Q: How can a small protein cover exposed hydrophobic side chains on a pair of helices while also satisfying a polar loop nearby? That is the problem at this site on restriction endonuclease subunit S from Bacteroidales.

The target sequence: MNAWKDFAVGDYFSAINTGNILSRDIVDGSGSTPFVTASSVNNGVAAYIDASNYEIIKGNCILIGGKTFTLTYQKNDFVSNDSHNIALYSKSVSNEQELLYIITVLSCSLKHKYNWGDAVTKDKLLAQKISLPADNKGEPDWGYMRDYIQSIQKTISCSPILV

The starting minibinder, 69 residues long: MMTLEELIEKLKKIIENNPGEQALNMLSVAIAEYFAENPEYPFEKFKDFEKLAKMVKEIADLYEDYLNS

The two are predicted to dock like this:
């Protein structure tokens, strides 16, 4: 069923603020844990470090820069540099393409509300309502969202744009 | 609203700044964002994804033409 409905982010996702590791305290090449910032360069990965003394942030999440408004998908466990960054987790089992659809909708929904330099906070994000396709039970249609992104990715992968 | 020329520039920057799989993810999001902001909202129109794939291929072809200009 392809009816669109408004859903509260907090009904389907949980959120944490990330750590506050200072860039001057890390040593690039000291280990295998990604040190991730709110940048779109290299998917936000600025270094690989020994994270044995830091709290690990679980992967398979959407990372949101509260000040930069950058949204990335983080597949692997990581550590981060700014407590204003937000890691967003699906309360259900979601695959990468479903989360990429959510990134798309969040990006489009939030850019008009935060153009004044007002930071996105965890509470504001969880209260946000977003328009998603709904199934015949009125729940988010994760299968449609996955198939939509997969169709785009398949077409890109078969074209010279990535060559 | 983003123009097609602005989208093509965004795709170029994504590829320049992101290796491999990360580029694919970011390219797909950028294209999806462009469609979501179109007055003819493509999410509702693409129940059959064949038309969606055609539109994505047209964007990919224009990107290649841009690189060759």
């Amino acid at each position: 069923m392809n009816a669109w409905k408004d859903f509260a982010v907090g009904d389907y996702f949980s959120a944490i603020n990330t750590g506050n590791i200072l860039s001057r305290d890390i040593v690039d090449g000291s280990g295998s844990t990604p040190f991730v910032t709110a940048s779109s360069v290299n998917n936000g990965v600025a270094a690989y470090i020994d994270a044995s003394n830091y709290e690990i942030i679980k992967g398979n999440c959407i990372l949101i820069g509260g000040k930069t408004f950058t949204l990335t998908y983080q597949k692997n466990d990581f550590v981060s540099n700014d407590s204003h960054n937000i890691a967003l987790y699906s309360k259900s089992v979601s695959n990468e393409q479903e989360l990429l659809y959510i990134i798309t909708v969040l990006s489009c929904s939030l850019k008009h509300k935060y153009n004044w330099g007002d930071a996105v906070t965890k509470d504001k994000l969880l209260a946000q309502k977003i328009s998603l396709p709904a199934d015949n039970k009125g729940e988010p249609d994760w299968g449609y969202m996955r198939d939509y992104i997969q169709s785009i990715q398949k077409t890109i992968s078969c074209s010279p744009i990535l060559v | 609203m983003m123009t097609l020329e602005e989208l093509i520039e965004k795709l170029k920057k994504i590829i320049e700044n992101n290796p491999g799989e990360q580029a694919l993810n970011m390219l797909s999001v950028a294209i999806a964002e462009y469609f979501a902001e179109n007055p003819e909202y493509p999410f509702e129109k693409f129940k059959d994804f064949e038309k969606l794939a055609k539109m994505v291929k047209e964007i990919a072809d224009l990107y290649e033409d841009y690189l060759n200009s």

A: The binder lays helix 2 across the target's helices, with helices 3 and 4 alongside, while the end of helix 1 and the turn after it meet the loop. All structures and effects on binding here are computed, not measured.

Q: What happens when the binder takes Glu33 to Tyr, Phe35 to Tyr and Leu52 to Met?

A: The design comes out behind the start in the prediction. On helix 2, Tyr33 still touches the target's Ser107 and Cys108 but gives up glutamate's hydrogen bond to Ser107 and contact with Thr104, a possible cause. Tyr35 makes no lasting contact, and Met52 keeps leucine's partners.

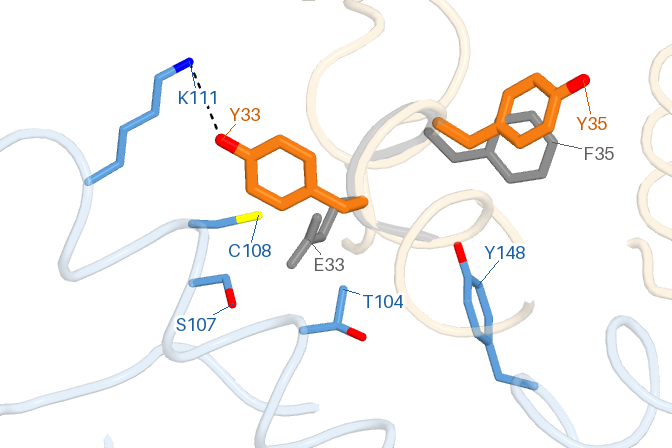
Glu33 to Tyr and Phe35 to Tyr near target Ser107, Cys108 and Tyr148, with old side chains gray, new ones orange and target residues blue. Here and below, any dashes link polar atoms that lie close in one sampled model; the discussion ignores those that don't recur across predictions.

Q: And Gln22 to Tyr with Phe43 to Trp?

A: That is a predicted loss. Phe43, on helix 3, rests against the target's Trp4, Tyr101 and Tyr148. The larger tryptophan lies instead along target Tyr148, Ser151, Ile152 and Thr155, and the binder shifts. Tyr22 adds contact with target Asn42.

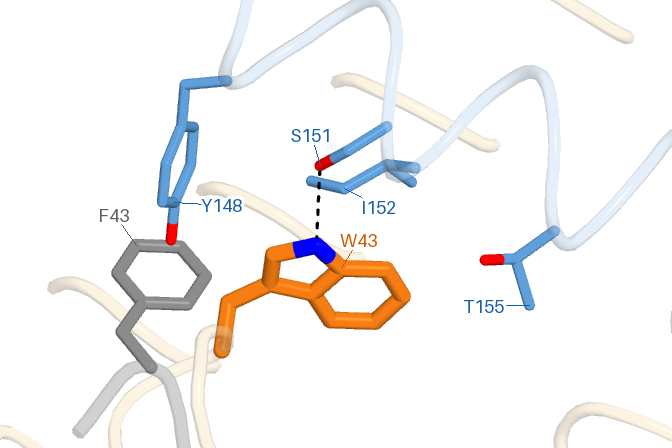
Phe43 to Trp by target Tyr148, Ser151, Ile152 and Thr155, with the old binder overlaid on the new pose.

Q: What about Glu21 to Asn and Phe43 to His?

A: They are predicted to be tolerated, without gain, so the start remains the current lead. Neither residue at 21 makes steady contact. His43 keeps only target Trp4, though new contacts elsewhere with target Ile161 may compensate.

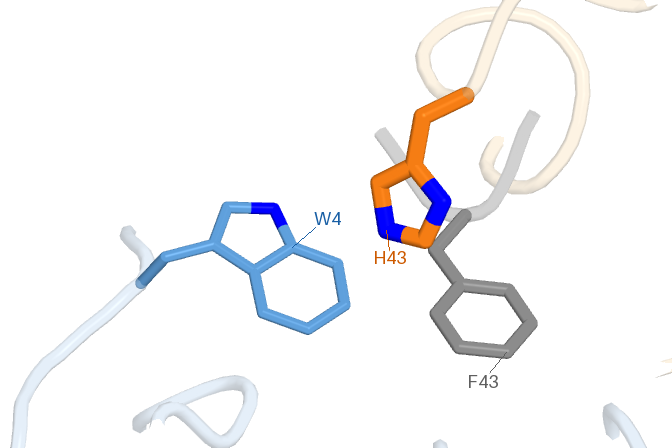
Phe43 to His beside target Trp4, with the old binder overlaid on the new pose.

Q: How do Gln22 to Asp, Met26 to Gln and Lys45 to Phe fare?

A: This design is predicted to be advantageous and becomes the current lead. Met26, on helix 2, simply leans on the target's loop, whereas Gln26 hydrogen-bonds to that loop's Asn43 and Ser40 backbone. Asp22 still touches target Asn43, and position 45 stays off the interface. The amide plausibly suits the polar loop, but no design isolates it.

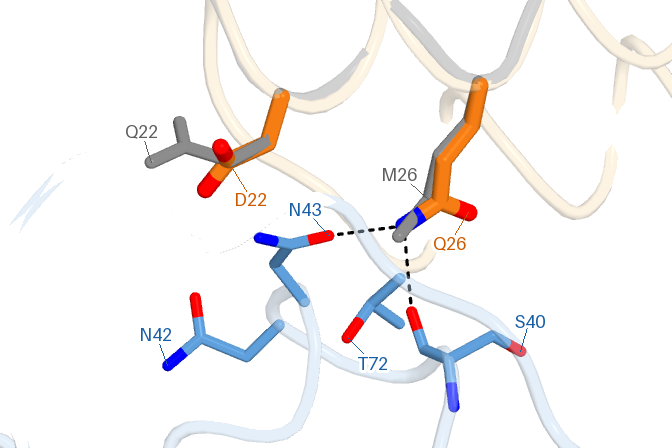
Met26 to Gln and Gln22 to Asp near target Ser40, Asn42 and Asn43.

Q: From there, Phe49 to Leu and Leu52 to Asp?

A: The predicted loss is large. On helix 4, Phe49 spans the target's Tyr144, Asp147, Tyr148 and Ser151, while leucine reaches only Tyr148. Asp52 hydrogen-bonds to that tyrosine but loses target Ile152. Burying a charge here probably costs more than the bond repays.

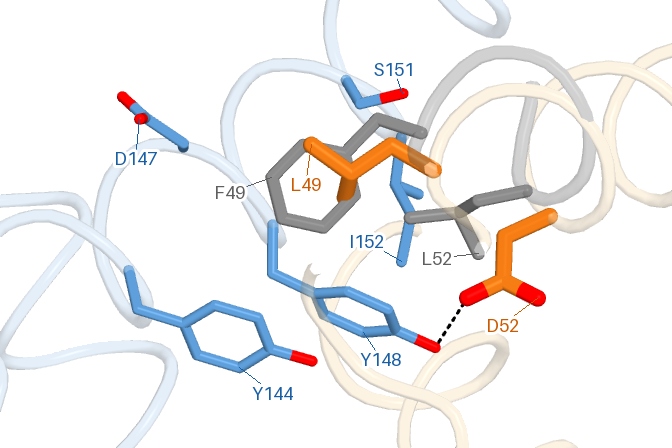
Phe49 to Leu and Leu52 to Asp by target Tyr144, Tyr148 and Ile152.

Q: And Phe49 to Leu with Leu52 to Ile?

A: This pair comes out ahead in the prediction and joins the current lead. Leu49 touches target Asp147 and Tyr148, and the binder's Ile52 and Ala32 also meet Tyr148. Only position 52 differs from the previous design, so isoleucine is clearly favored over aspartate. The contacts don't readily explain the gain over the original pair, which reach more of the target.

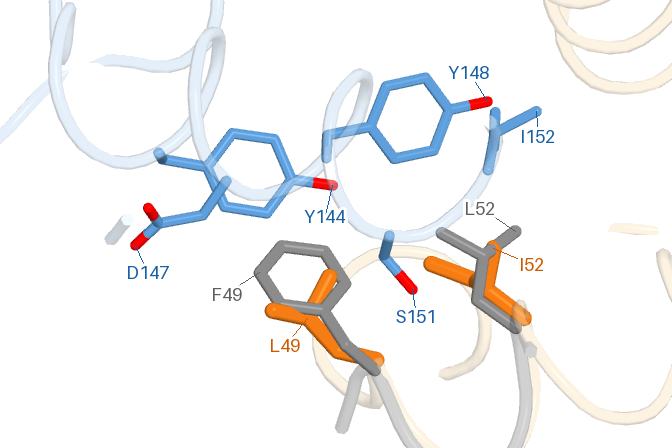
Phe49 to Leu and Leu52 to Ile by target Asp147, Tyr148 and Ile152.

Q: What do Ala32 to Pro and Glu37 to Asp do?

A: They are predicted to be severely damaging, and the binder cannot be placed reliably. In the current lead, Ala32 sits against target Thr104 and Tyr148, and Glu37 against Cys108. Proline lacks the backbone hydrogen that a helix needs and may distort helix 2.

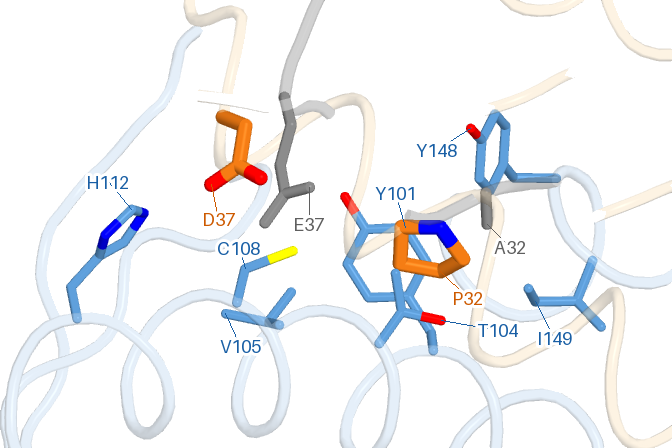
Ala32 to Pro and Glu37 to Asp, overlaid on the earlier pose near target Thr104, Cys108 and Tyr148.

Q: Asn18 to Tyr and Val56 to Phe?

A: The design falls far behind in the prediction, with no trustworthy arrangement. The binder's loop residue Asn18 ordinarily hydrogen-bonds to the backbone of target Ser40, Asn42 and Asn43, while Val56 fits against target Ile152 and Thr155. Either ring may be too bulky.

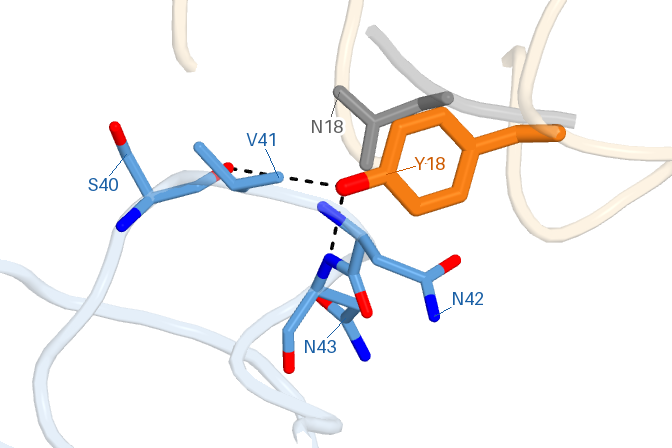
Asn18 to Tyr beside the target loop from Ser40 to Asn43.

Q: How about Glu21 to Leu, Ala36 to Glu and Ile52 to Met?

A: A large predicted loss follows, leaving the binding mode uncertain. The mutations remove a negative charge near target Glu96, add one where alanine grazes target Cys108, and alter a partner of target Tyr148. The cause cannot be singled out.

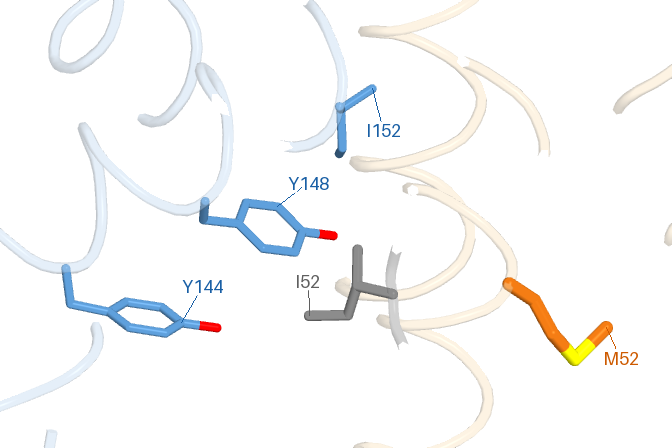
Ile52 to Met, overlaid on the earlier pose near target Tyr144, Tyr148 and Ile152.

Q: And Glu37 to Lys with Leu49 to Tyr?

A: They come out behind in the prediction. Lys37 still touches target Cys108, and Tyr49 adds target Tyr144, but the binder's Ala32 loses target Tyr148. Charge reversal may matter, since Glu37 pairs with target Lys111 in the starting design.

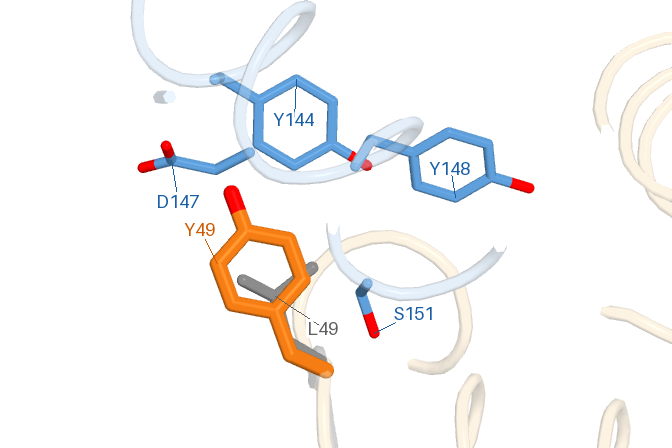
Leu49 to Tyr among target Tyr144, Asp147, Tyr148 and Ser151.

Q: What of Lys57 to Met and Tyr63 to Phe?

A: The prediction is essentially level, and neither mutation is kept. On helix 4, Met57 settles against target Thr155, which lysine only brushes. Phe63 keeps target Ile161, suggesting that the hydroxyl is dispensable.

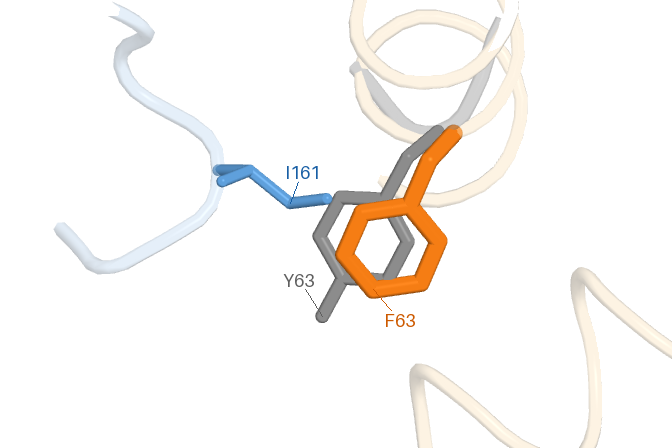
Tyr63 to Phe beside target Ile161.

Q: Leu27 to Tyr and Phe46 to Leu?

A: Together they are predicted to be very damaging. Tyr27 keeps target Ile156 and Leu162. In the current lead, Phe46 on helix 3 contacts target Trp4 and Tyr148, and its backbone hydrogen-bonds to Tyr144. Leu46 holds none of these, a likely contributor, and the binder's Gln26 also loses its bond to target Ser40.

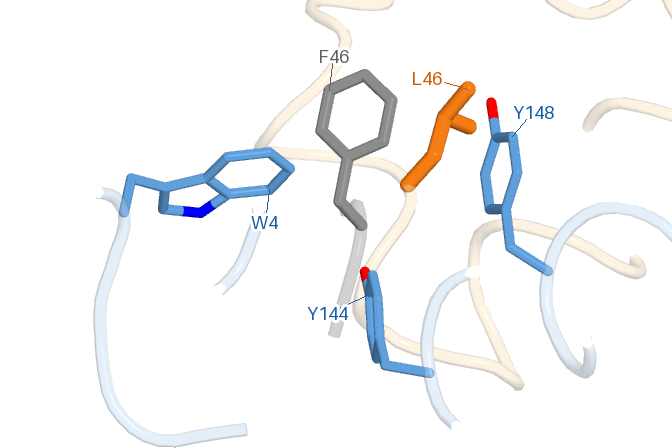
Phe46 to Leu near target Trp4, Tyr144 and Tyr148.

Q: What follows from Leu24 to Phe, Ala36 to Pro and Ala53 to Ile?

A: A heavy predicted loss. Phe24 keeps target Gln153 and Ile156 but loses Leu162, Pro36 has no stable contact, and Ile53 meets target Thr155. The binder moves, and its Asn25 no longer bonds to target Gln153. Extra bulk or a proline in helix 2 could be responsible.

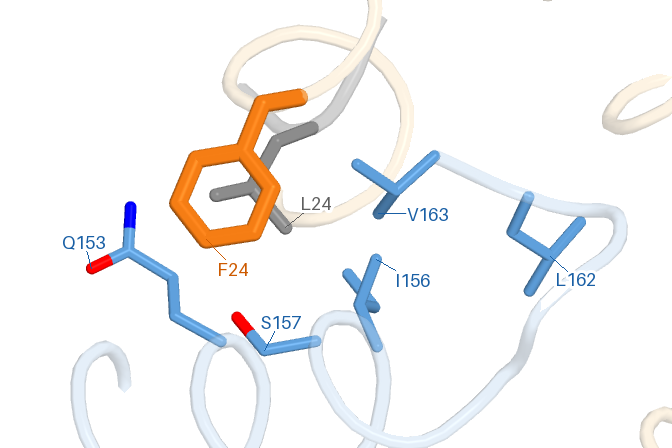
Leu24 to Phe near target Gln153, Ile156 and Leu162.

Q: And Gln26 to Asn with Ala60 to Pro?

A: This design comes out far behind in the prediction. The shorter Asn26 bonds to target Asn43 but misses the Ser40 backbone. Pro60 loses alanine's faint contact with target Ser159 and may bend helix 4, so either mutation could explain the accompanying shift of the binder.

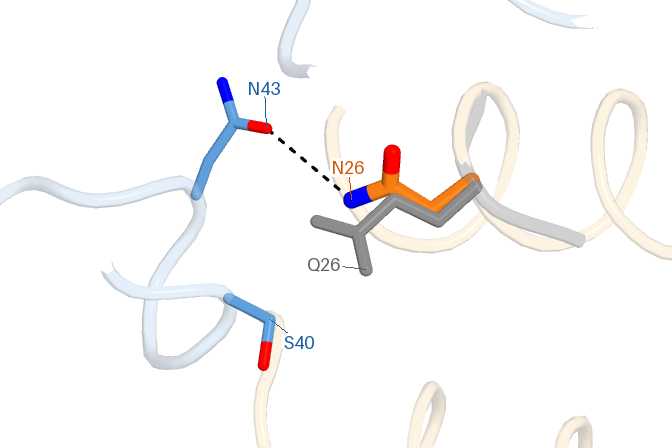
Gln26 to Asn beside target Ser40 and Asn43.

Q: How do Glu21 to Val, Ala32 to Ser and Phe46 to Met fare?

A: They are predicted to be strongly damaging, and no dependable complex emerges. The binder's Ala32 and Phe46 both normally touch target Tyr148, so adding a hydroxyl and removing a ring may undermine the same patch.

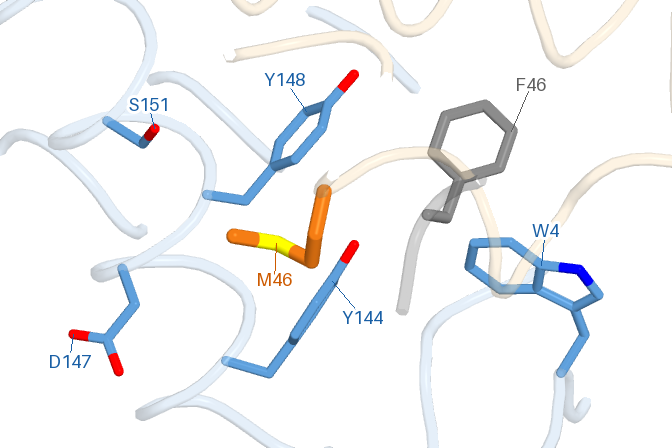
Phe46 to Met, overlaid on the earlier pose near target Trp4, Tyr144 and Tyr148.

Q: What about Asn25 to Tyr, Ser28 to Ala and Phe43 to Pro?

A: The predicted loss is severe, with the binder's placement unresolved. In the current lead, Asn25 hydrogen-bonds to target Glu96 and Gln153, Ser28 meets target Ile152 and Gln153, and Phe43 covers target Met1 through Trp4. Lost hydrogen bonds and a disturbed helix 3 are both plausible causes.

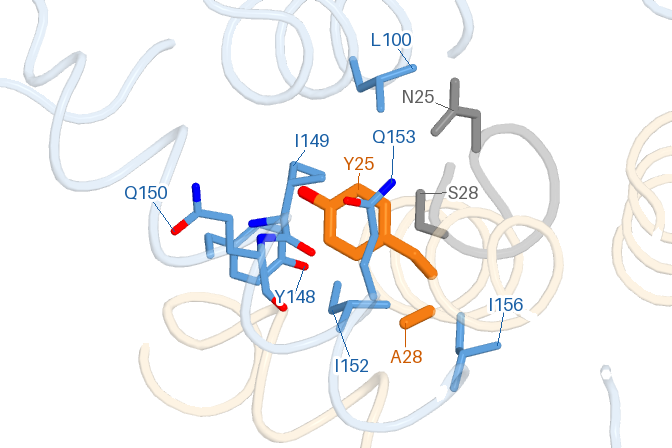
Asn25 to Tyr and Ser28 to Ala, overlaid on the earlier pose near target Leu100, Ile152 and Gln153.

Q: Which design is best overall?

A: The predictions favor the one carrying Gln22 to Asp, Met26 to Gln, Lys45 to Phe, Phe49 to Leu and Leu52 to Ile. It comes out ahead of the start, with a confidently modelled interface.

Its sequence: MMTLEELIEKLKKIIENNPGEDALNQLSVAIAEYFAENPEYPFEFFKDLEKIAKMVKEIADLYEDYLNS

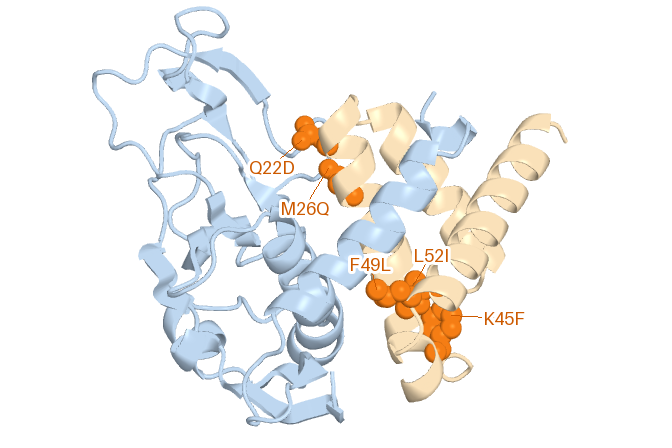
The whole final complex, with the target pale blue, the binder pale orange and side chains that differ from the start as orange spheres.

Q: So what does this target want from a binder?

A: The predictions favor amides facing polar groups: binder Asn18 and Gln26 at the target's loop, and Asn25 at target Glu96 and Gln153. Along helix 2, they favor aliphatic Leu24, Leu27, Val29 and Ile31 against the hydrophobic surface, a small Ala32, and Glu33 bonding to target Ser107. Around target Trp4 and Tyr148, they favor aromatic Phe43 and Phe46, with nonpolar Leu49 and Ile52 on helix 4.

They disfavor aspartate at binder position 52, the clearest single lesson. Designs with prolines in helices, or rings at 18, 24, 25, 27 or 56, also fall far behind, although those mutations always come with others, so the blame is inferred.